# Changes to a nanobody against a thioredoxin-like fold domain-containing protein

Target, a thioredoxin-like fold domain-containing protein (possibly one domain of it): MTNIKILTMPGCAHCPEAKELAFKMKEEMPDLMVEVIDVSKHPEVAVQYQLMSAPGIVVNDKLEWAGGVPKENDLREKLKSY

Starting nanobody, numbered sequentially along its chain: QVQLQESGGGLVQAGGSLRLSCAASGSDFKFFMMGWYRQAPGKLRELVAAIIYSGRAGYADSVKGRFTISRDNAKNTVYLQMNSLKAEDTAVYYCNAIESEDDETYPYWGQGTQVTVSS

All structures and shifts in binding described here were predicted, not measured.

## Candidate 1: p.Gly58Pro

The predicted effect of p.Gly58Pro was unfavorable for binding. In the starting design, which served as the reference, Gly58 of CDR2 only grazed Pro43, Glu44 and Val47 on a target helix. With proline, the binder could not be placed reliably. The ring may have crowded the helix or constrained the backbone.

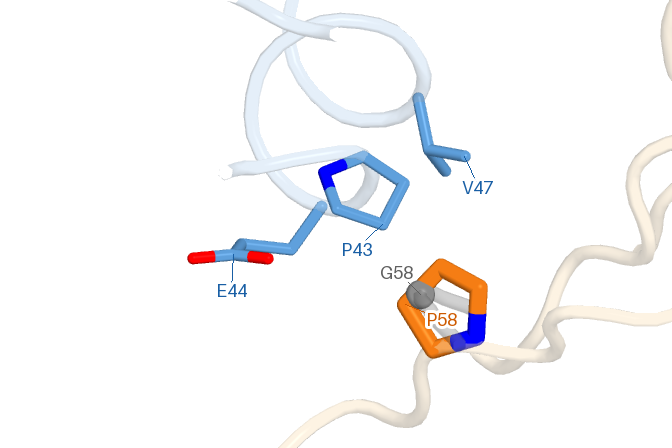
The change p.Gly58Pro near Pro43, Glu44 and Val47, with the old side chain gray, the new one orange and target residues blue. These views use one predicted model apiece and draw its polar contacts as dashes; a bond that most other predictions lack is treated as absent in the text.

## Candidate 2: p.Gly58Met and p.Asp103Asn

Once p.Gly58Met and p.Asp103Asn were made, the modelled interaction was severely undermined. Asp103, in CDR3, had rested against the target's Ala13 and shared a backbone hydrogen bond with it. No dependable complex emerged, so neither new residue's contacts could be read, and neither change could be blamed alone.

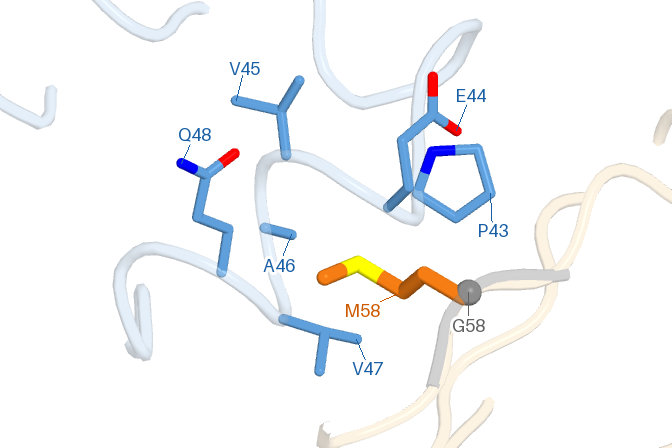
The change p.Gly58Met, overlaid on the earlier pose, beside target residues Pro43 to Gln48.

## Candidate 3: p.Gly58Tyr

For p.Gly58Tyr, the model reported greatly impaired binding. Glycine's light touch on the helix gave way to an uncertain arrangement, plausibly because an aromatic ring needed more room than the site offered.

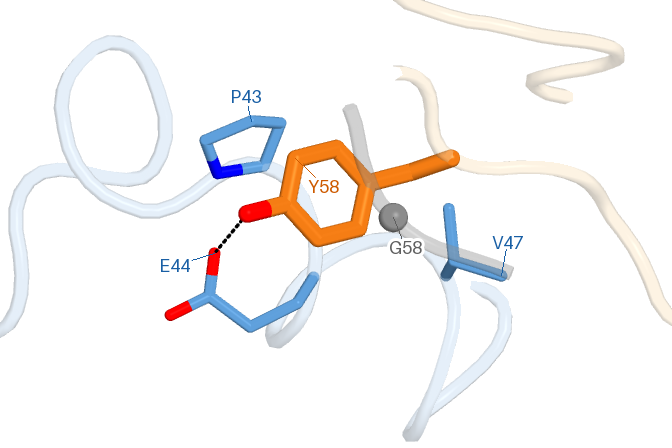
The change p.Gly58Tyr beside the target's Pro43, Glu44 and Val47.

## Candidate 4: p.Ile52Thr and p.Gly58Thr

Where p.Ile52Thr and p.Gly58Thr were made, predicted affinity slipped. Ile52, in CDR2, had lain against the target's Ser40, Lys41 and Pro43. Threonine offered less nonpolar surface there while adding bulk at position 58. The binder's placement was unresolved, and the two effects could not be separated.

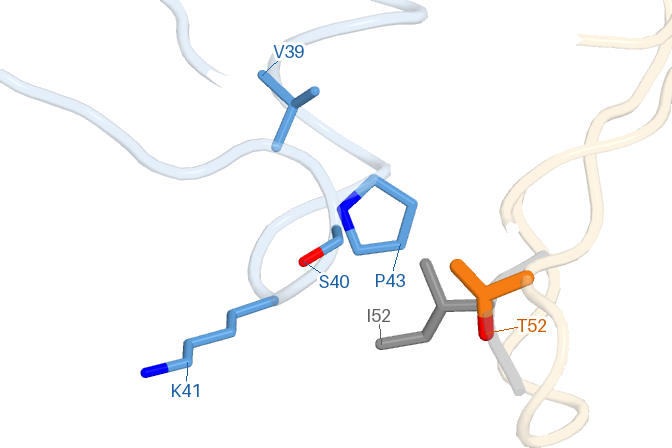
The change p.Ile52Thr near the target's Val39, Ser40, Lys41 and Pro43.

## Candidate 5: p.Ser100Ala

Carrying p.Ser100Ala, the binder formed a predicted interaction that roughly matched that of the reference. Ser100, in CDR3, had hydrogen-bonded to the backbone of the target's Pro10, whereas alanine, lacking the hydroxyl, merely brushed Pro10 and Gly11. That bond apparently contributed little. Serine was retained.

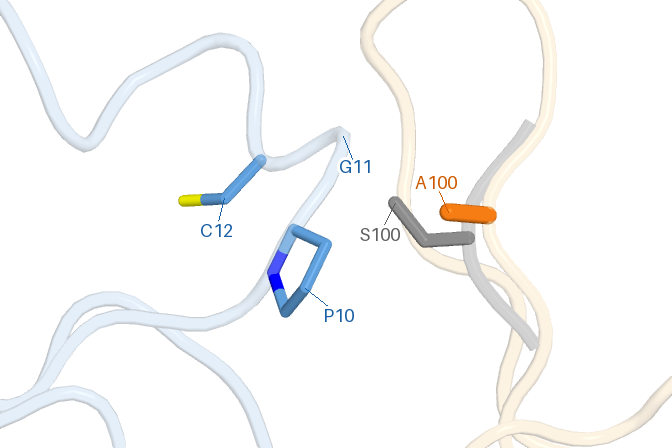
The change p.Ser100Ala beside the target's Pro10, Gly11 and Cys12.

## Candidate 6: p.Gly58Arg

The computed effect of p.Gly58Arg was strongly unfavorable. Arginine might in principle have paired with the target's nearby Glu44, but no trustworthy pose appeared. Complementary charge did not seem to compensate for replacing glycine.

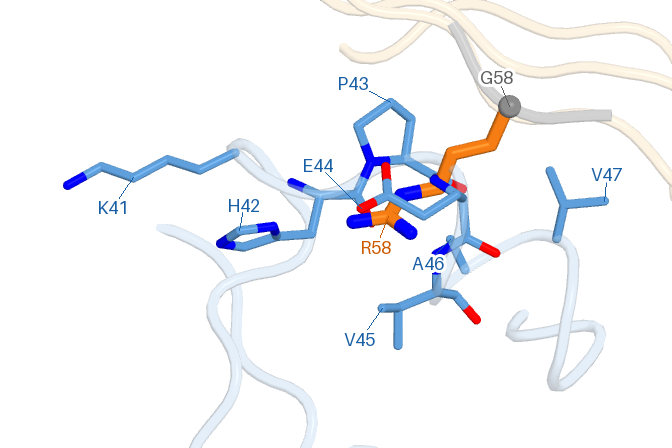
The change p.Gly58Arg, superimposed on the earlier pose, alongside target residues Lys41 to Val47.

## Candidate 7: p.Arg56Glu

Once p.Arg56Glu was made, the predicted interaction remained about as in the reference. Arg56, in CDR2, had hydrogen-bonded to the backbone of the target's Lys41 and leaned on Pro43. Glutamate kept only the Pro43 contact and brought a like charge close to Glu44. This tolerance suggested that packing mattered more here than charge. Arginine stayed.

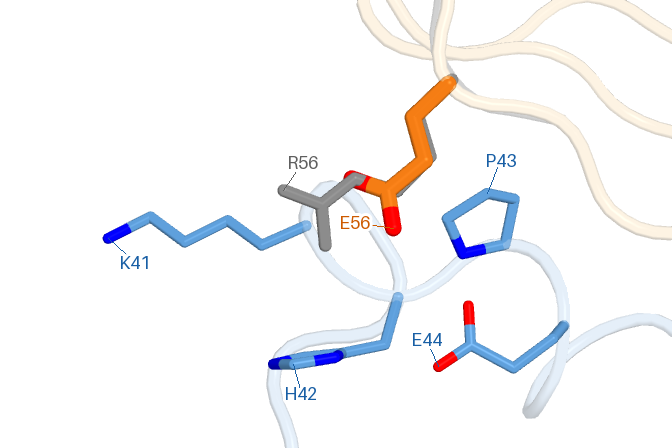
The change p.Arg56Glu near the target's Lys41, His42, Pro43 and Glu44.

## Candidate 8: p.Gly58Leu

The model returned impaired binding for p.Gly58Leu. Leucine could have suited the target's nonpolar Pro43 and Val47, yet the binder found no convincing position. Space or backbone geometry appeared to outweigh hydrophobicity.

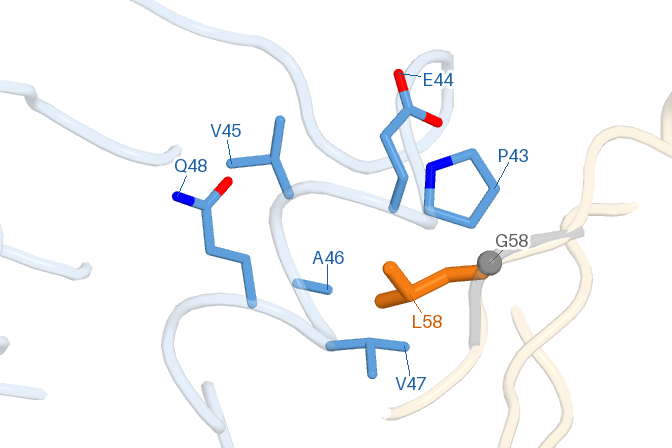
The change p.Gly58Leu, laid over the earlier pose, next to target residues Pro43 to Gln48.

## Candidate 9: p.Phe32Ile and p.Glu104Asn

Where p.Phe32Ile and p.Glu104Asn were made, predicted affinity climbed. In CDR1, Phe32 had contacted the target's Pro10 and Ser40; isoleucine kept Ser40 and exchanged Pro10 for Met9, a natural partner for an aliphatic side chain. In CDR3, Asn104 preserved the backbone hydrogen bond that glutamate had made with the target's Gly11.

The binder's Ser100 also gained packing against Pro10, and its Thr105 gained a backbone hydrogen bond with Gly11. This comparison could not divide the credit, and both changes entered the new reference.

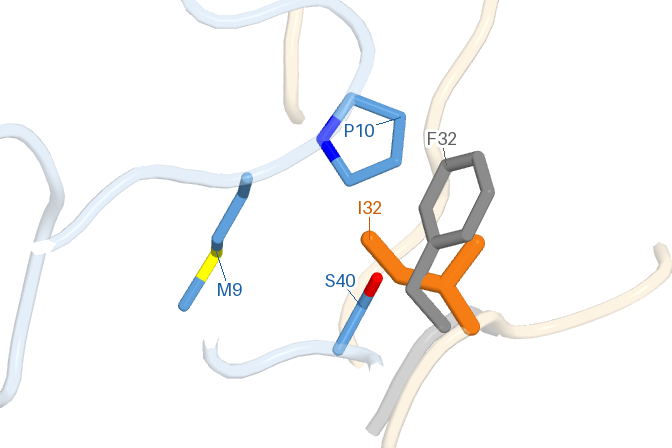
The change p.Phe32Ile among the target's Met9, Pro10 and Ser40.

## Candidate 10: p.Gly58Asn

Carrying p.Gly58Asn, the binder formed a far weaker predicted interaction than the reference, with no reliable pose. Asparagine often tolerates backbone conformations typical of glycine, so this result hinted at crowding against the target helix.

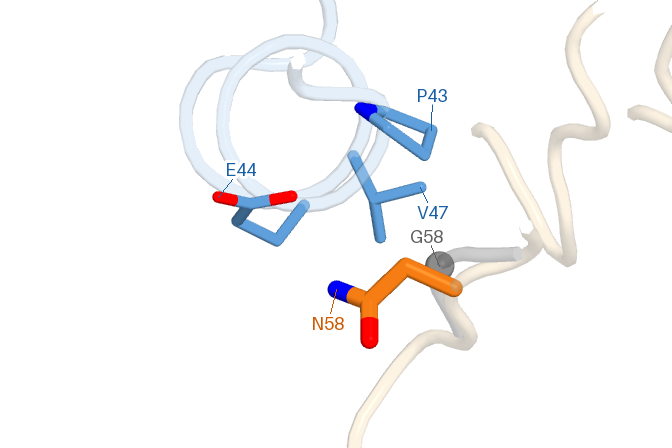
The change p.Gly58Asn near the target's Pro43, Glu44 and Val47.

## Candidate 11: p.Tyr59Trp

The modelled effect of p.Tyr59Trp was unfavorable. Both aromatic residues at this CDR2 position made only glancing contact with the target's Val47. Elsewhere, the binder's Ser100 lost its packing against Pro10, but the contacts offered no clear explanation.

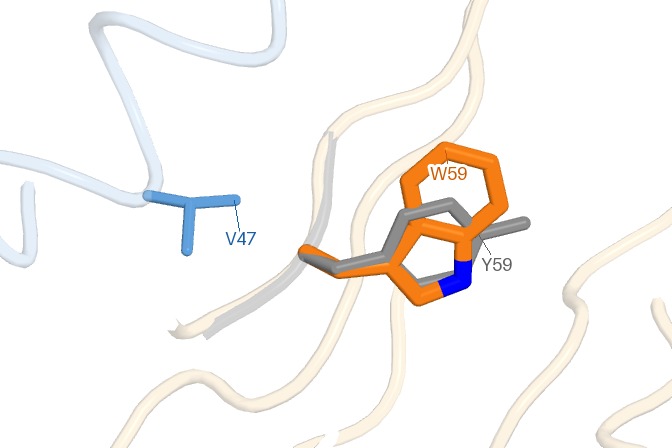
The change p.Tyr59Trp beside the target's Val47.

## Candidate 12: p.Thr105Leu

Once p.Thr105Leu was made, the predicted interaction was strengthened. Thr105, in CDR3, had contacted the target's Gly11 through packing and a backbone hydrogen bond. Leucine spread across Met9, Gly11 and Cys12, and its larger nonpolar surface probably suited this sulfur-containing loop. Although the binder's Ser100 lost its packing against Pro10, this candidate became the reference.

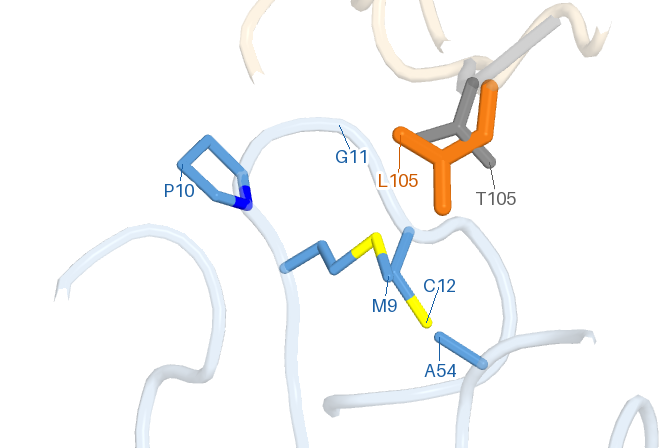
The change p.Thr105Leu with the target's Met9 to Cys12 and Ala54.

## Candidate 13: p.Arg56Lys

The model indicated essentially unaltered binding for p.Arg56Lys. In this reference, Arg56 touched the target's Pro43, formed a salt bridge with Glu44 and hydrogen-bonded to His42. Lysine kept the first two contacts and bonded to the Lys41 backbone instead. As with glutamate, the shared feature was packing against Pro43. Arginine was kept.

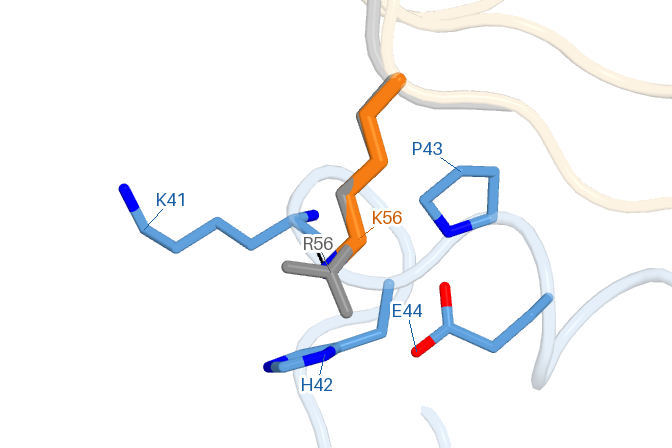
The change p.Arg56Lys near the target's Lys41, His42, Pro43 and Glu44.

## Candidate 14: p.Ile32Phe

Where p.Ile32Phe was made, predicted affinity fell sharply. The restored ring met the target's Pro10 but gave up Met9 and Ser40. The binder also lost the packing of Ile52 against Lys41 and the hydrogen bonds from Ser100 to Pro10 and from Asn104 to Gly11.

New contacts of the binder's Arg56, Leu105 and Trp109, with Lys41, Ala54 and Met52 respectively, did not compensate. This reversal isolated position 32 and supported isoleucine in this background, perhaps because it let neighboring loops settle against the target.

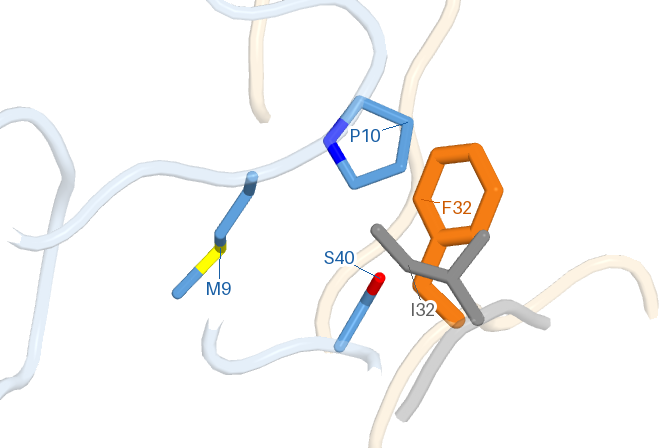
The change p.Ile32Phe among the target's Met9, Pro10 and Ser40.

## Candidate 15: p.Gly58Leu

Carrying p.Gly58Leu, now alongside Ile32, Asn104 and Leu105, the binder formed a much weaker predicted interaction than the reference. It adopted a different pose, in which leucine only skimmed the target's Glu44. The original arrangement apparently could not accommodate this side chain.

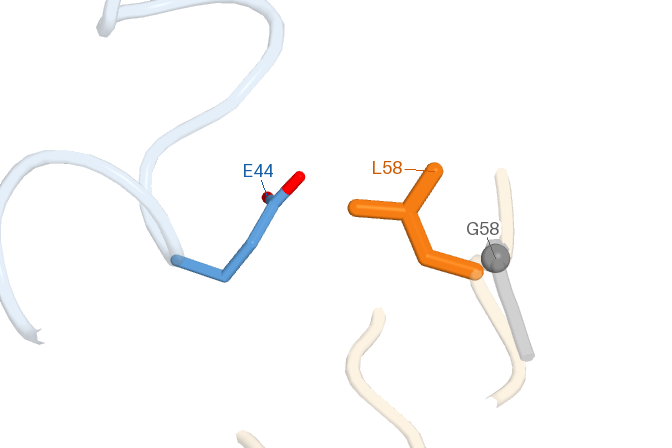
The change p.Gly58Leu near the target's Glu44, with the old binder overlaid on the new pose.

## Candidate 16: p.Ile32Thr and p.Ile52Val

Together, p.Ile32Thr and p.Ile52Val had an unfavorable predicted effect. Thr32 kept the target's Met9 but lost Ser40, while Val52 kept Ser40 and Pro43 but lost Lys41. The binder gained hydrogen bonds from Arg56 to Lys41 and from Asp103 to Ala13, plus packing of Leu105 against Ala54. Reduced coverage by the smaller side chains probably outweighed these gains, though neither change was tested alone.

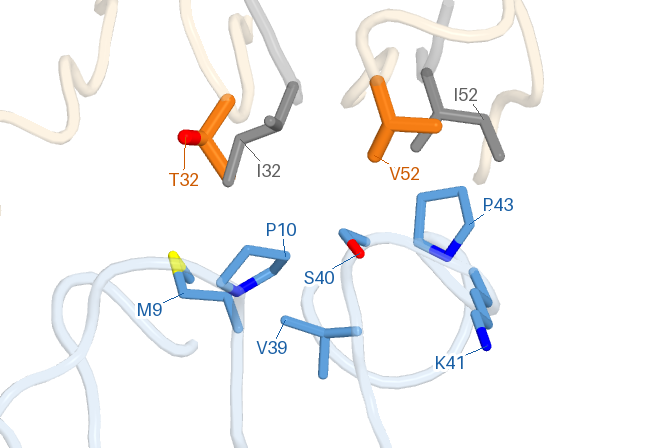
The changes p.Ile32Thr and p.Ile52Val near the target's Met9, Pro10, Ser40, Lys41 and Pro43.

## Candidate 17: p.Pro107Tyr

Once p.Pro107Tyr was made, the modelled interaction was strengthened. Pro107, in CDR3, had made no consistent contact with the target. Tyrosine lay against the target's Ser53 and hydrogen-bonded to the backbone of Ala54. Its reach and polar tip likely put an idle position to use, and the change was kept.

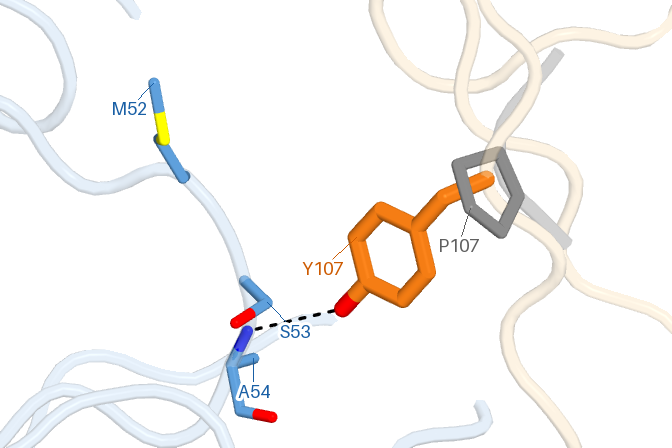
The change p.Pro107Tyr beside the target's Met52, Ser53 and Ala54.

## The resulting design

Candidate 17 was the best overall, combining p.Phe32Ile, p.Glu104Asn, p.Thr105Leu and p.Pro107Tyr. Its interface was modelled with confidence, and its predicted binding far exceeded that of the starting design.

Final sequence: QVQLQESGGGLVQAGGSLRLSCAASGSDFKFIMMGWYRQAPGKLRELVAAIIYSGRAGYADSVKGRFTISRDNAKNTVYLQMNSLKAEDTAVYYCNAIESEDDNLYYYWGQGTQVTVSS

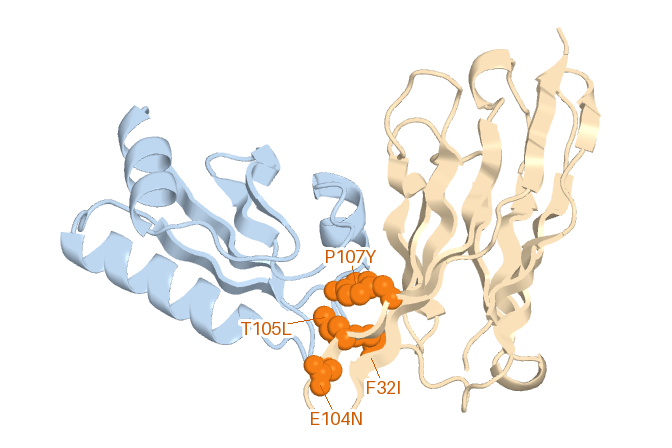
The whole final complex, with the target pale blue, the binder pale orange and side chains differing from the start as orange spheres.

## What the predictions favored against this target

Around the target's Met9 loop, the predictions favored aliphatic side chains. The binder's Ile32, Ile98 and Leu105 all met Met9, while the backbones of Asn104 and Leu105 hydrogen-bonded to Gly11. At the target's Ser53 and Ala54, they favored tyrosine at binder position 107, which supplied both packing and a hydrogen bond.

The binder's Met33 and Ile52 covered the target surface from Val39 to Ala46. In the framework, Leu47 met the target's Val47 and Gln50, and Tyr37 and Trp109 lay against Met52. Of these binder residues only Ile52 was varied, always alongside another change, so their individual importance remained uncertain. Binder position 56 accepted either charge, and position 100 tolerated alanine.

The predictions argued against phenylalanine at binder position 32, tryptophan at 59, and shrinking 32 and 52 together. Most consistently, they favored glycine at 58, facing the target helix: every candidate with a side chain there was predicted to bind less well.